Designing a minibinder against YceD

The target is the large ribosomal RNA subunit accumulation protein YceD.

Target sequence: MKQGIPDTIKLFRFASRSLTFSQRYQVKDLPRISKLLSNQDSTVDVKLSFNLEEGKIPCIKGEIKLDAALTCQRCLDEVSLHLQPKFQLAFLQNEQQGETLSASFETILNTDEEFSTIEFITDEVLIVIPMTPMHKHKCASYQDTQPINQQKRENPFAILQQLKNTTKE

Starting binder sequence: PPSPEEEERRRKMLMRELRRLIVRFFEAVAEFVEMLASGRYSDEELREAFQEVIDLFREIVAVLAQL

This is the structural model for those sequences.
Amino acid sequence: MKQGIPDTIKLFRFASRSLTFSQRYQVKDLPRISKLLSNQDSTVDVKLSFNLEEGKIPCIKGEIKLDAALTCQRCLDEVSLHLQPKFQLAFLQNEQQGETLSASFETILNTDEEFSTIEFITDEVLIVIPMTPMHKHKCASYQDTQPINQQKRENPFAILQQLKNTTKE
Amino acid sequence: PPSPEEEERRRKMLMRELRRLIVRFFEAVAEFVEMLASGRYSDEELREAFQEVIDLFREIVAVLAQL
């Protein structure tokens, strides 16, 4: 019998009890993910297993599944990715604790005992989303299909240049 | 001296932290740009939002220095 995932991960407590959780989230309820996706009706399926490695090192083994509809950076049409990150994270107080861990574990230093489940899941998803999503096949570049005509005026980064210029002065 | 396995684990740890920081950095930039475009924020609110961008950039540089 699987429990839904608590809103707060209690790292050592969950690990010492070898707890396992499953939950399906709606993308619309994950604000940082939903900002990037065009498909708000999709779900994020999460499975987390907590354990103590070597009797003392809290670890999270997890799998997340989602379908992400993103904008192809070559042609600007939609591209769909099936994302299924799997992770094994060991939470260390110092690097020496990790010297005997299996190489399959990624390590994290100096984590709080309690942290937000949604923020943790969101970080794990966002680090696997490609920064420049593109179709696997060759598609027409957006720049290649644009008429050679007039440039746009509203550069959203012009303000950053303005701020830097005032600090120079 | 650390073994090759220890060096690879440290590298993976730093690369994971770098990926996390880069995501957070671009989120902070996007938030700042949206605040500017809205025109609804004071100069102090804009400065605070930009300071978050700068702080994340400094963290990224600090991680890169360890690689």

Every structure and binding effect described here is computed, and none has been measured.

1. The starting binder is the current lead. Its R16 forms salt bridges with the target's E106 and E124 and rests against L89 and I108. Its I22 touches target M131, and its L36 has no steady partner. What follows from R16Q, I22S and L36V?

Prediction: Affinity is expected to fall, and the lead stands. No reliable pose emerges, so new contacts cannot be described. Neutral glutamine cannot form arginine's salt bridges, and serine offers methionine little nonpolar surface, so either loss could contribute.

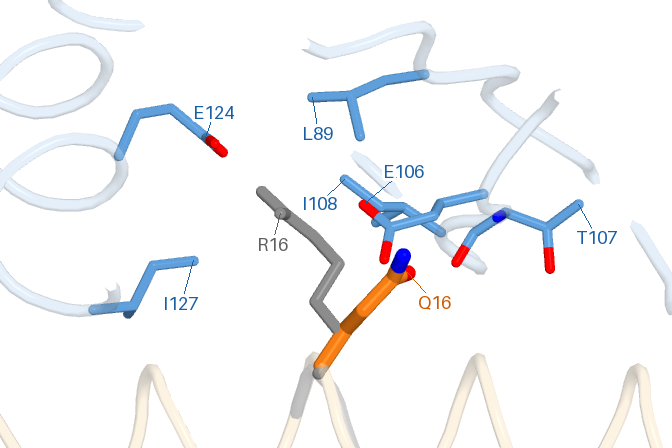
R16Q is overlaid on the earlier pose near target L89, E106, I108 and E124, with the old side chain gray, the new one orange and target residues blue. Here and below, any dashes link polar atoms that lie close in one sampled model; a bond that most other predictions lack is treated as absent in the text.

2. Binder M13 lies against target L109, while binder K12 grazes A103 and binder R20 grazes D123 and I127. How does a design with K12M, M13N and R20V fare?

Prediction: It is expected to reduce affinity and is set aside. N13 hydrogen-bonds to target T107 but leaves L109, V20 packs against D123 and I127, and M12 finds no steady partner. Binder R9 also loses its packing on T107, and F26 its contact with M131. The new hydrogen bonding may not repay the lost packing.

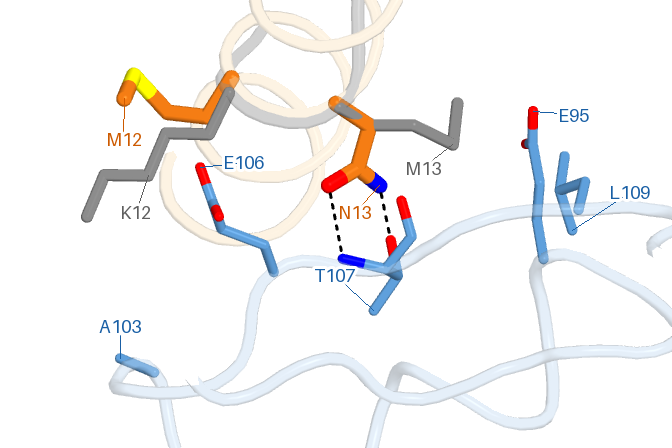
M13N and K12M are shown with target A103, T107 and L109.

3. Binder R19 pairs with target E106 and leans on I127. What does R19M do on its own?

Prediction: Affinity is expected to stay about the same, so the lead is kept. Methionine preserves the I127 contact without the salt bridge. The charge at this position therefore seems dispensable, perhaps because binder R16 also pairs with E106.

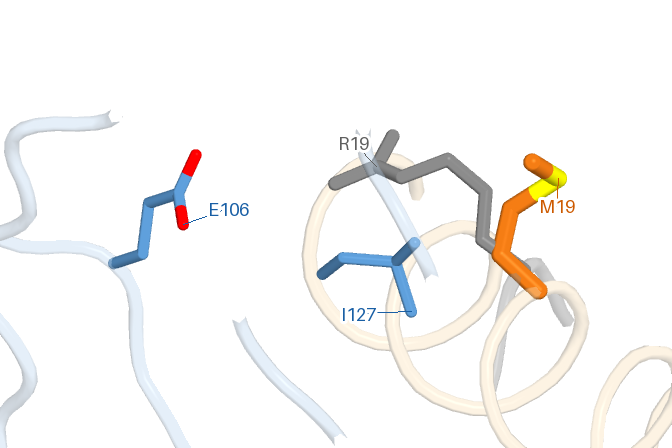
R19M is shown beside target E106 and I127.

4. Binder E6 sits against the like-charged target E99, binder R20 skims D123 and I127, and binder F26 touches M131. What is the effect of E6Y, R20V and F26I?

Prediction: A large reduction in affinity is expected, and the design is dropped. It cannot be docked with confidence. Removing a charge repulsion at position 6 would ordinarily help, and the known contacts do not explain the size of the loss.

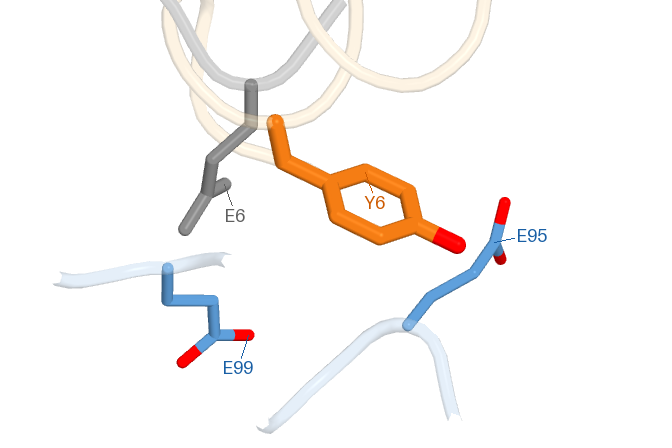
E6Y is overlaid on the earlier pose near target E95 and E99.

5. Binder R9 hydrogen-bonds to the target backbone at G98, L101, S102 and F105. Binder M13 touches L109, and binder F26 touches M131. What happens with R9K, M13R and F26R?

Prediction: These substitutions are expected to enhance affinity, and the design becomes the current lead. R13 keeps the L109 contact, adds packing on T107 and E95, and forms a salt bridge with E95. K9 retains backbone bonds to G98 and L101, and R26 still touches M131. Arginine plausibly suits position 13 because its long stem can pack while its tip reaches an acid, though its contribution is not isolated.

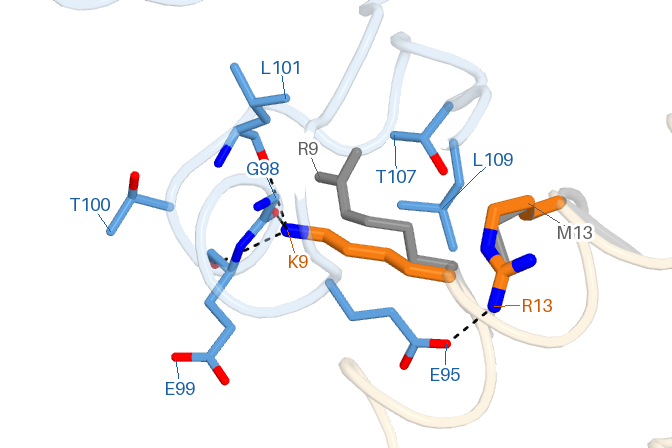
R9K and M13R are shown with target E95, G98, L101, T107 and L109.

6. Binder K12 only brushes target A103. Binder V29, in the first helix, and F57, in the second, make no steady target contact. How do K12R, V29T and F57Y affect binding?

Prediction: Little change in affinity is expected, and the lead stays. R12 gains a hydrogen bond to the A103 backbone, T29 and Y57 remain without partners, and binder R24 stops packing against target R32. A bond at the rim probably adds little, since water competes for it.

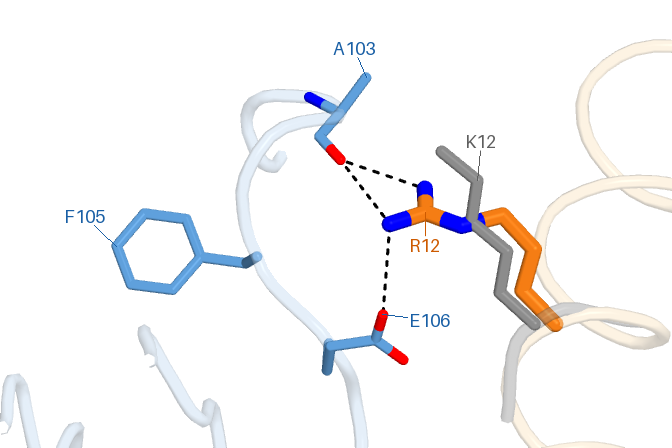
K12R is shown near target A103, F105 and E106.

7. Binder R16 bridges target E106 and E124, binder R20 lightly touches D123 and I127, and binder V23 rests on L126 and I127. What comes of R16M, R20L and V23A?

Prediction: Affinity is expected to drop sharply, leaving the lead in place. No dependable pose is found. The design removes positive charges facing acidic target residues and shortens a side chain that covers a nonpolar patch, and both changes could be costly.

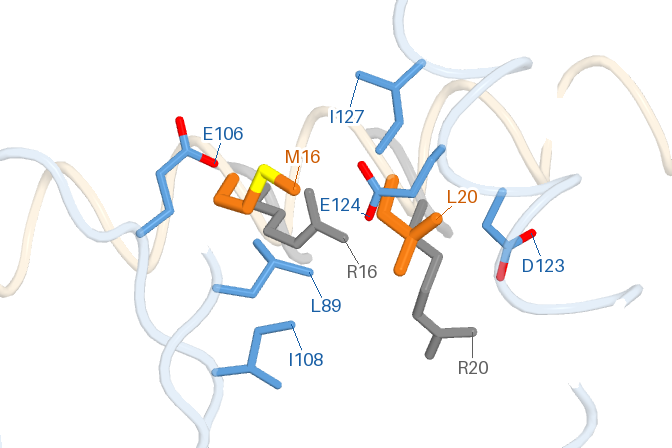
R16M and R20L are shown with target E106, D123, E124 and I127.

8. Binder E6 lies next to target E99, binder R20 makes glancing contact with D123 and I127, and binder E27 forms a salt bridge with target R32. What do E6R, R20Y and E27A do together?

Prediction: The combination is expected to enhance affinity and is carried forward as the current lead. R6 turns repulsion into a salt bridge with E99. Y20 packs against I108, D123, E124 and I127 and hydrogen-bonds to E124, while A27 simply touches R32. Binder E31 and E34 pair with target K35, but binder R24 loses its bridge to E119. The charge reversal and the well-seated ring are both plausible sources of the gain.

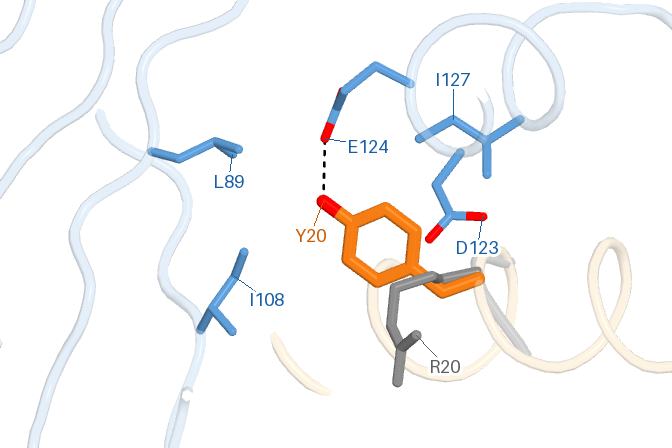
R20Y is shown with target I108, D123, E124 and I127, the old binder overlaid on the new pose.

9. In the current lead, binder R24 forms a salt bridge with target D123. What is the result of R24Q alone?

Prediction: This substitution is expected to reduce affinity greatly and is not kept. Q24 has no steady target contact. Farther along the helix, binder A27 leaves target R32, and binder E31 and E34 leave K35. The charge pair at position 24 appears to anchor this whole stretch.

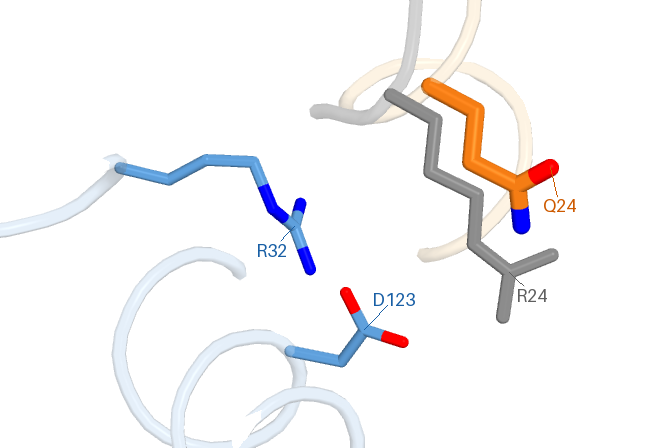
R24Q is shown with target R32 and D123.

10. Binder R6 pairs with target E99, and binder R16 with E106 and E124. Binder R47, in the second helix, has no steady partner. How does a design with R6H, R16H and R47T compare?

Prediction: Much lower affinity is expected, so the lead remains. The complex has no trustworthy pose. Histidine is shorter than arginine and mostly uncharged at neutral pH, making it a likely poor substitute opposite these glutamates.

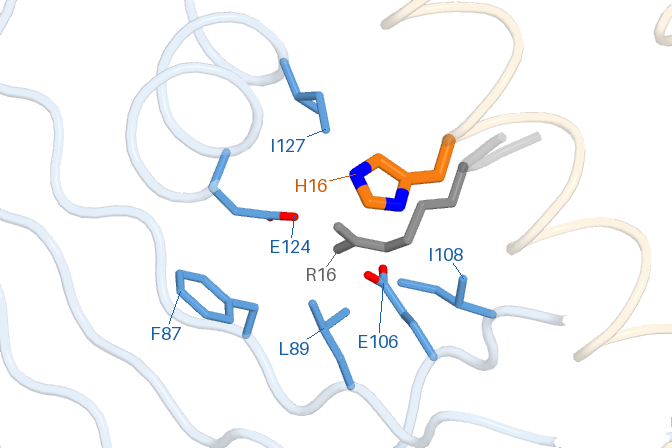
R16H is shown among target L89, E106, I108 and E124.

11. Binder R13 pairs with target E95 and lies across T107 and L109. Binder R16 pairs with E106 and E124, and binder E34 with K35. What follows from R13Y, R16E and E34D?

Prediction: The design is expected to reduce affinity severely and is discarded. Its placement on the target is uncertain. In the lead's pose, E16 would put a negative charge between target glutamates and Y13 could not form a salt bridge with E95, which may account for the loss.

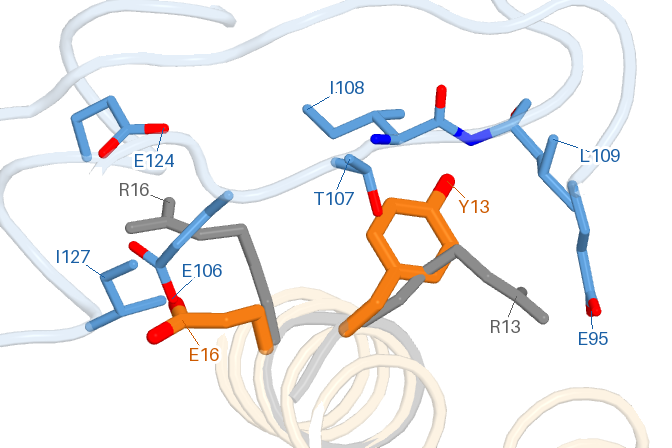
R13Y and R16E are overlaid on the earlier pose near target E95, E106, L109 and E124.

12. Binder Y20 contacts target I108, D123, E124 and I127, with a hydrogen bond to E124. Binder L36 and R47 have no steady partners. What is the effect of Y20H, L36Y and R47S?

Prediction: Reduced affinity is expected, and the lead is unchanged. H20 keeps D123 and I127 but loses I108 and E124, and binder contacts from A27 to R32 and from E34 to K35 disappear. Y36 reaches target I159, and binder R26 bonds to the M131 backbone. These additions apparently fall short, perhaps because histidine cannot span the site that tyrosine fills.

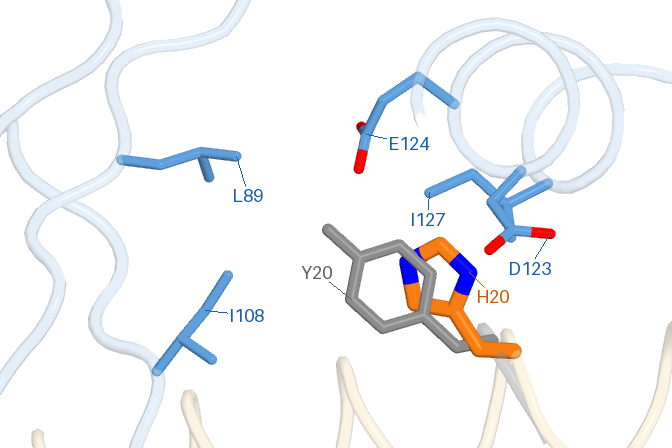
Y20H is shown with target I108, D123, E124 and I127.

13. Binder A27 rests against target R32. What does A27E, a return to the starting residue, do on its own?

Prediction: It is expected to enhance affinity, making this design the current lead. E27 restores the salt bridge with R32. Binder R24 regains its bridge to E119 and packs against R32, while binder E31 and E34 release K35. The glutamate may ease repulsion between binder R24 and target R32. This also suggests that design 8 gained despite E27A.

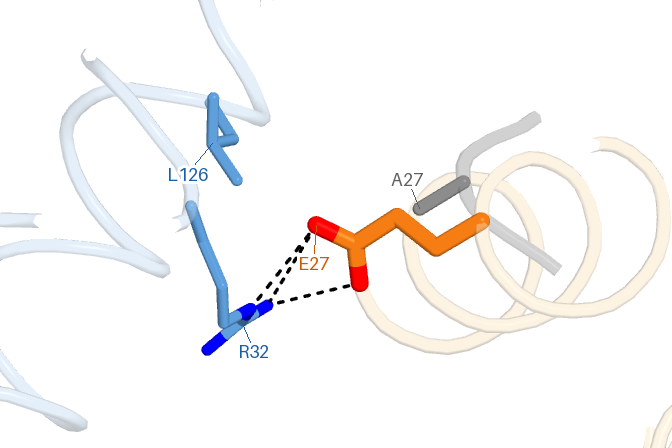
A27E is shown with target R32 and L126.

14. Binder R13 engages target E95, T107 and L109, and binder Y20 engages I108, D123, E124 and I127. Binder I54 has no steady target contact. What happens with R13H, Y20E and I54L?

Prediction: A steep fall in affinity is expected, and the lead is retained. No convincing pose results. E20 would trade a packing ring for a negative charge beside D123 and E124, and H13 would probably lose the pairing with E95.

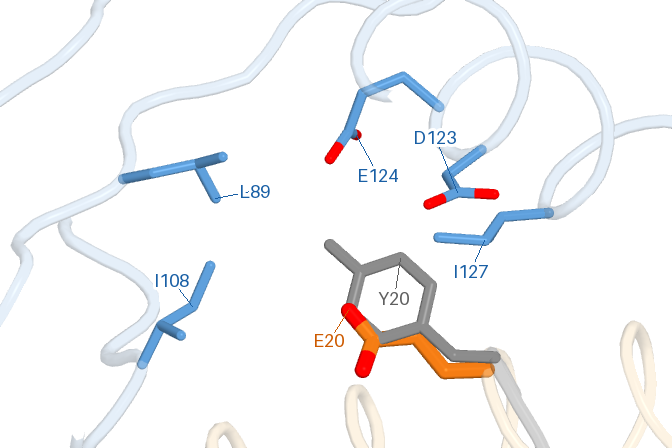
Y20E is shown with target I108, D123, E124 and I127.

15. Binder K9 hydrogen-bonds to the target backbone at G98, E99 and L101. Binder R13 pairs with E95 and covers T107 and L109, while binder R47 has no steady partner. How do K9A, R13A and R47E fare?

Prediction: They are expected to reduce affinity and are not adopted. A9 and A13 merely graze T107, E47 makes no steady contact, and binder R24 stops packing on R32. Alanine has neither the reach nor the charge of the residues it replaces, which likely explains the loss.

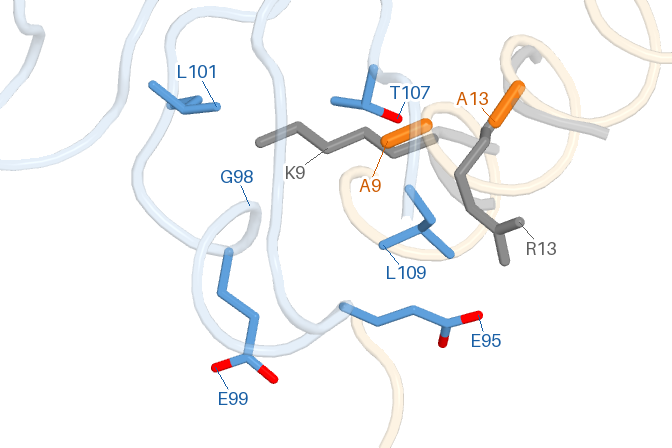
K9A and R13A are shown with target E95, G98, E99, L101, T107 and L109.

16. Binder R16 bridges target E106 and E124 and touches L89. Binder R19 leans on I127, and binder R47 has no steady partner. What comes of R16M, R19T and R47A?

Prediction: Affinity is expected to decline greatly, and the lead holds. The binder finds no reliable pose, as in every design that replaces R16. Its lost salt bridges are the likeliest cause, although R16 is never changed alone and threonine at 19 might also miss I127.

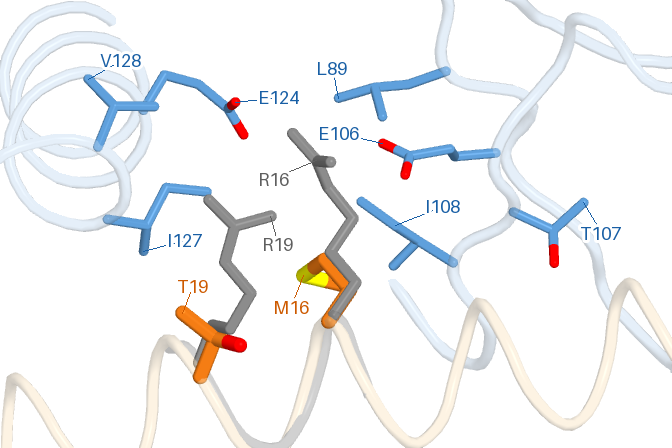
R16M and R19T are overlaid on the earlier pose near target L89, E106, E124 and I127.

The best design overall is design 13, which differs from the start by E6R, R9K, M13R, R20Y and F26R. Its interface is modelled with confidence, and it is expected to have far higher affinity than the starting binder.

Final binder sequence: PPSPEREEKRRKRLMRELRYLIVRFREAVAEFVEMLASGRYSDEELREAFQEVIDLFREIVAVLAQL

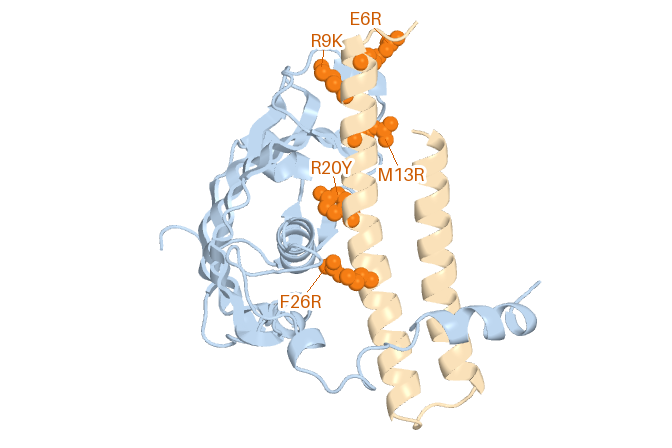
The final complex has the target in pale blue, the binder in pale orange and the side chains that differ from the start as orange spheres.

Against this target, the predictions favor a helix that presents long, positively charged side chains to an acidic surface. The binder's first helix carries the interface, with R6 facing target E99, R13 facing E95, R16 facing E106 and E124, and R24 facing E119 and D123. The evidence is most direct for R24 and consistent, though indirect, for R16. At position 9, lysine or arginine can bond to the target backbone around G98 and L101. Position 27 favors the opposite charge, a glutamate to meet target R32.

Between these charges, the predictions favor packing: tyrosine at binder position 20 to span target I108 to I127 and bond to E124, and a nonpolar residue such as valine at 23 against L126 and I127. Position 19 accepts arginine or methionine against I127. They disfavor neutral replacements for R16 or R24, acids at 16 or 20, and short side chains at 9 and 13. Substitutions at the rim or in the second helix show no predicted benefit in the combinations tried.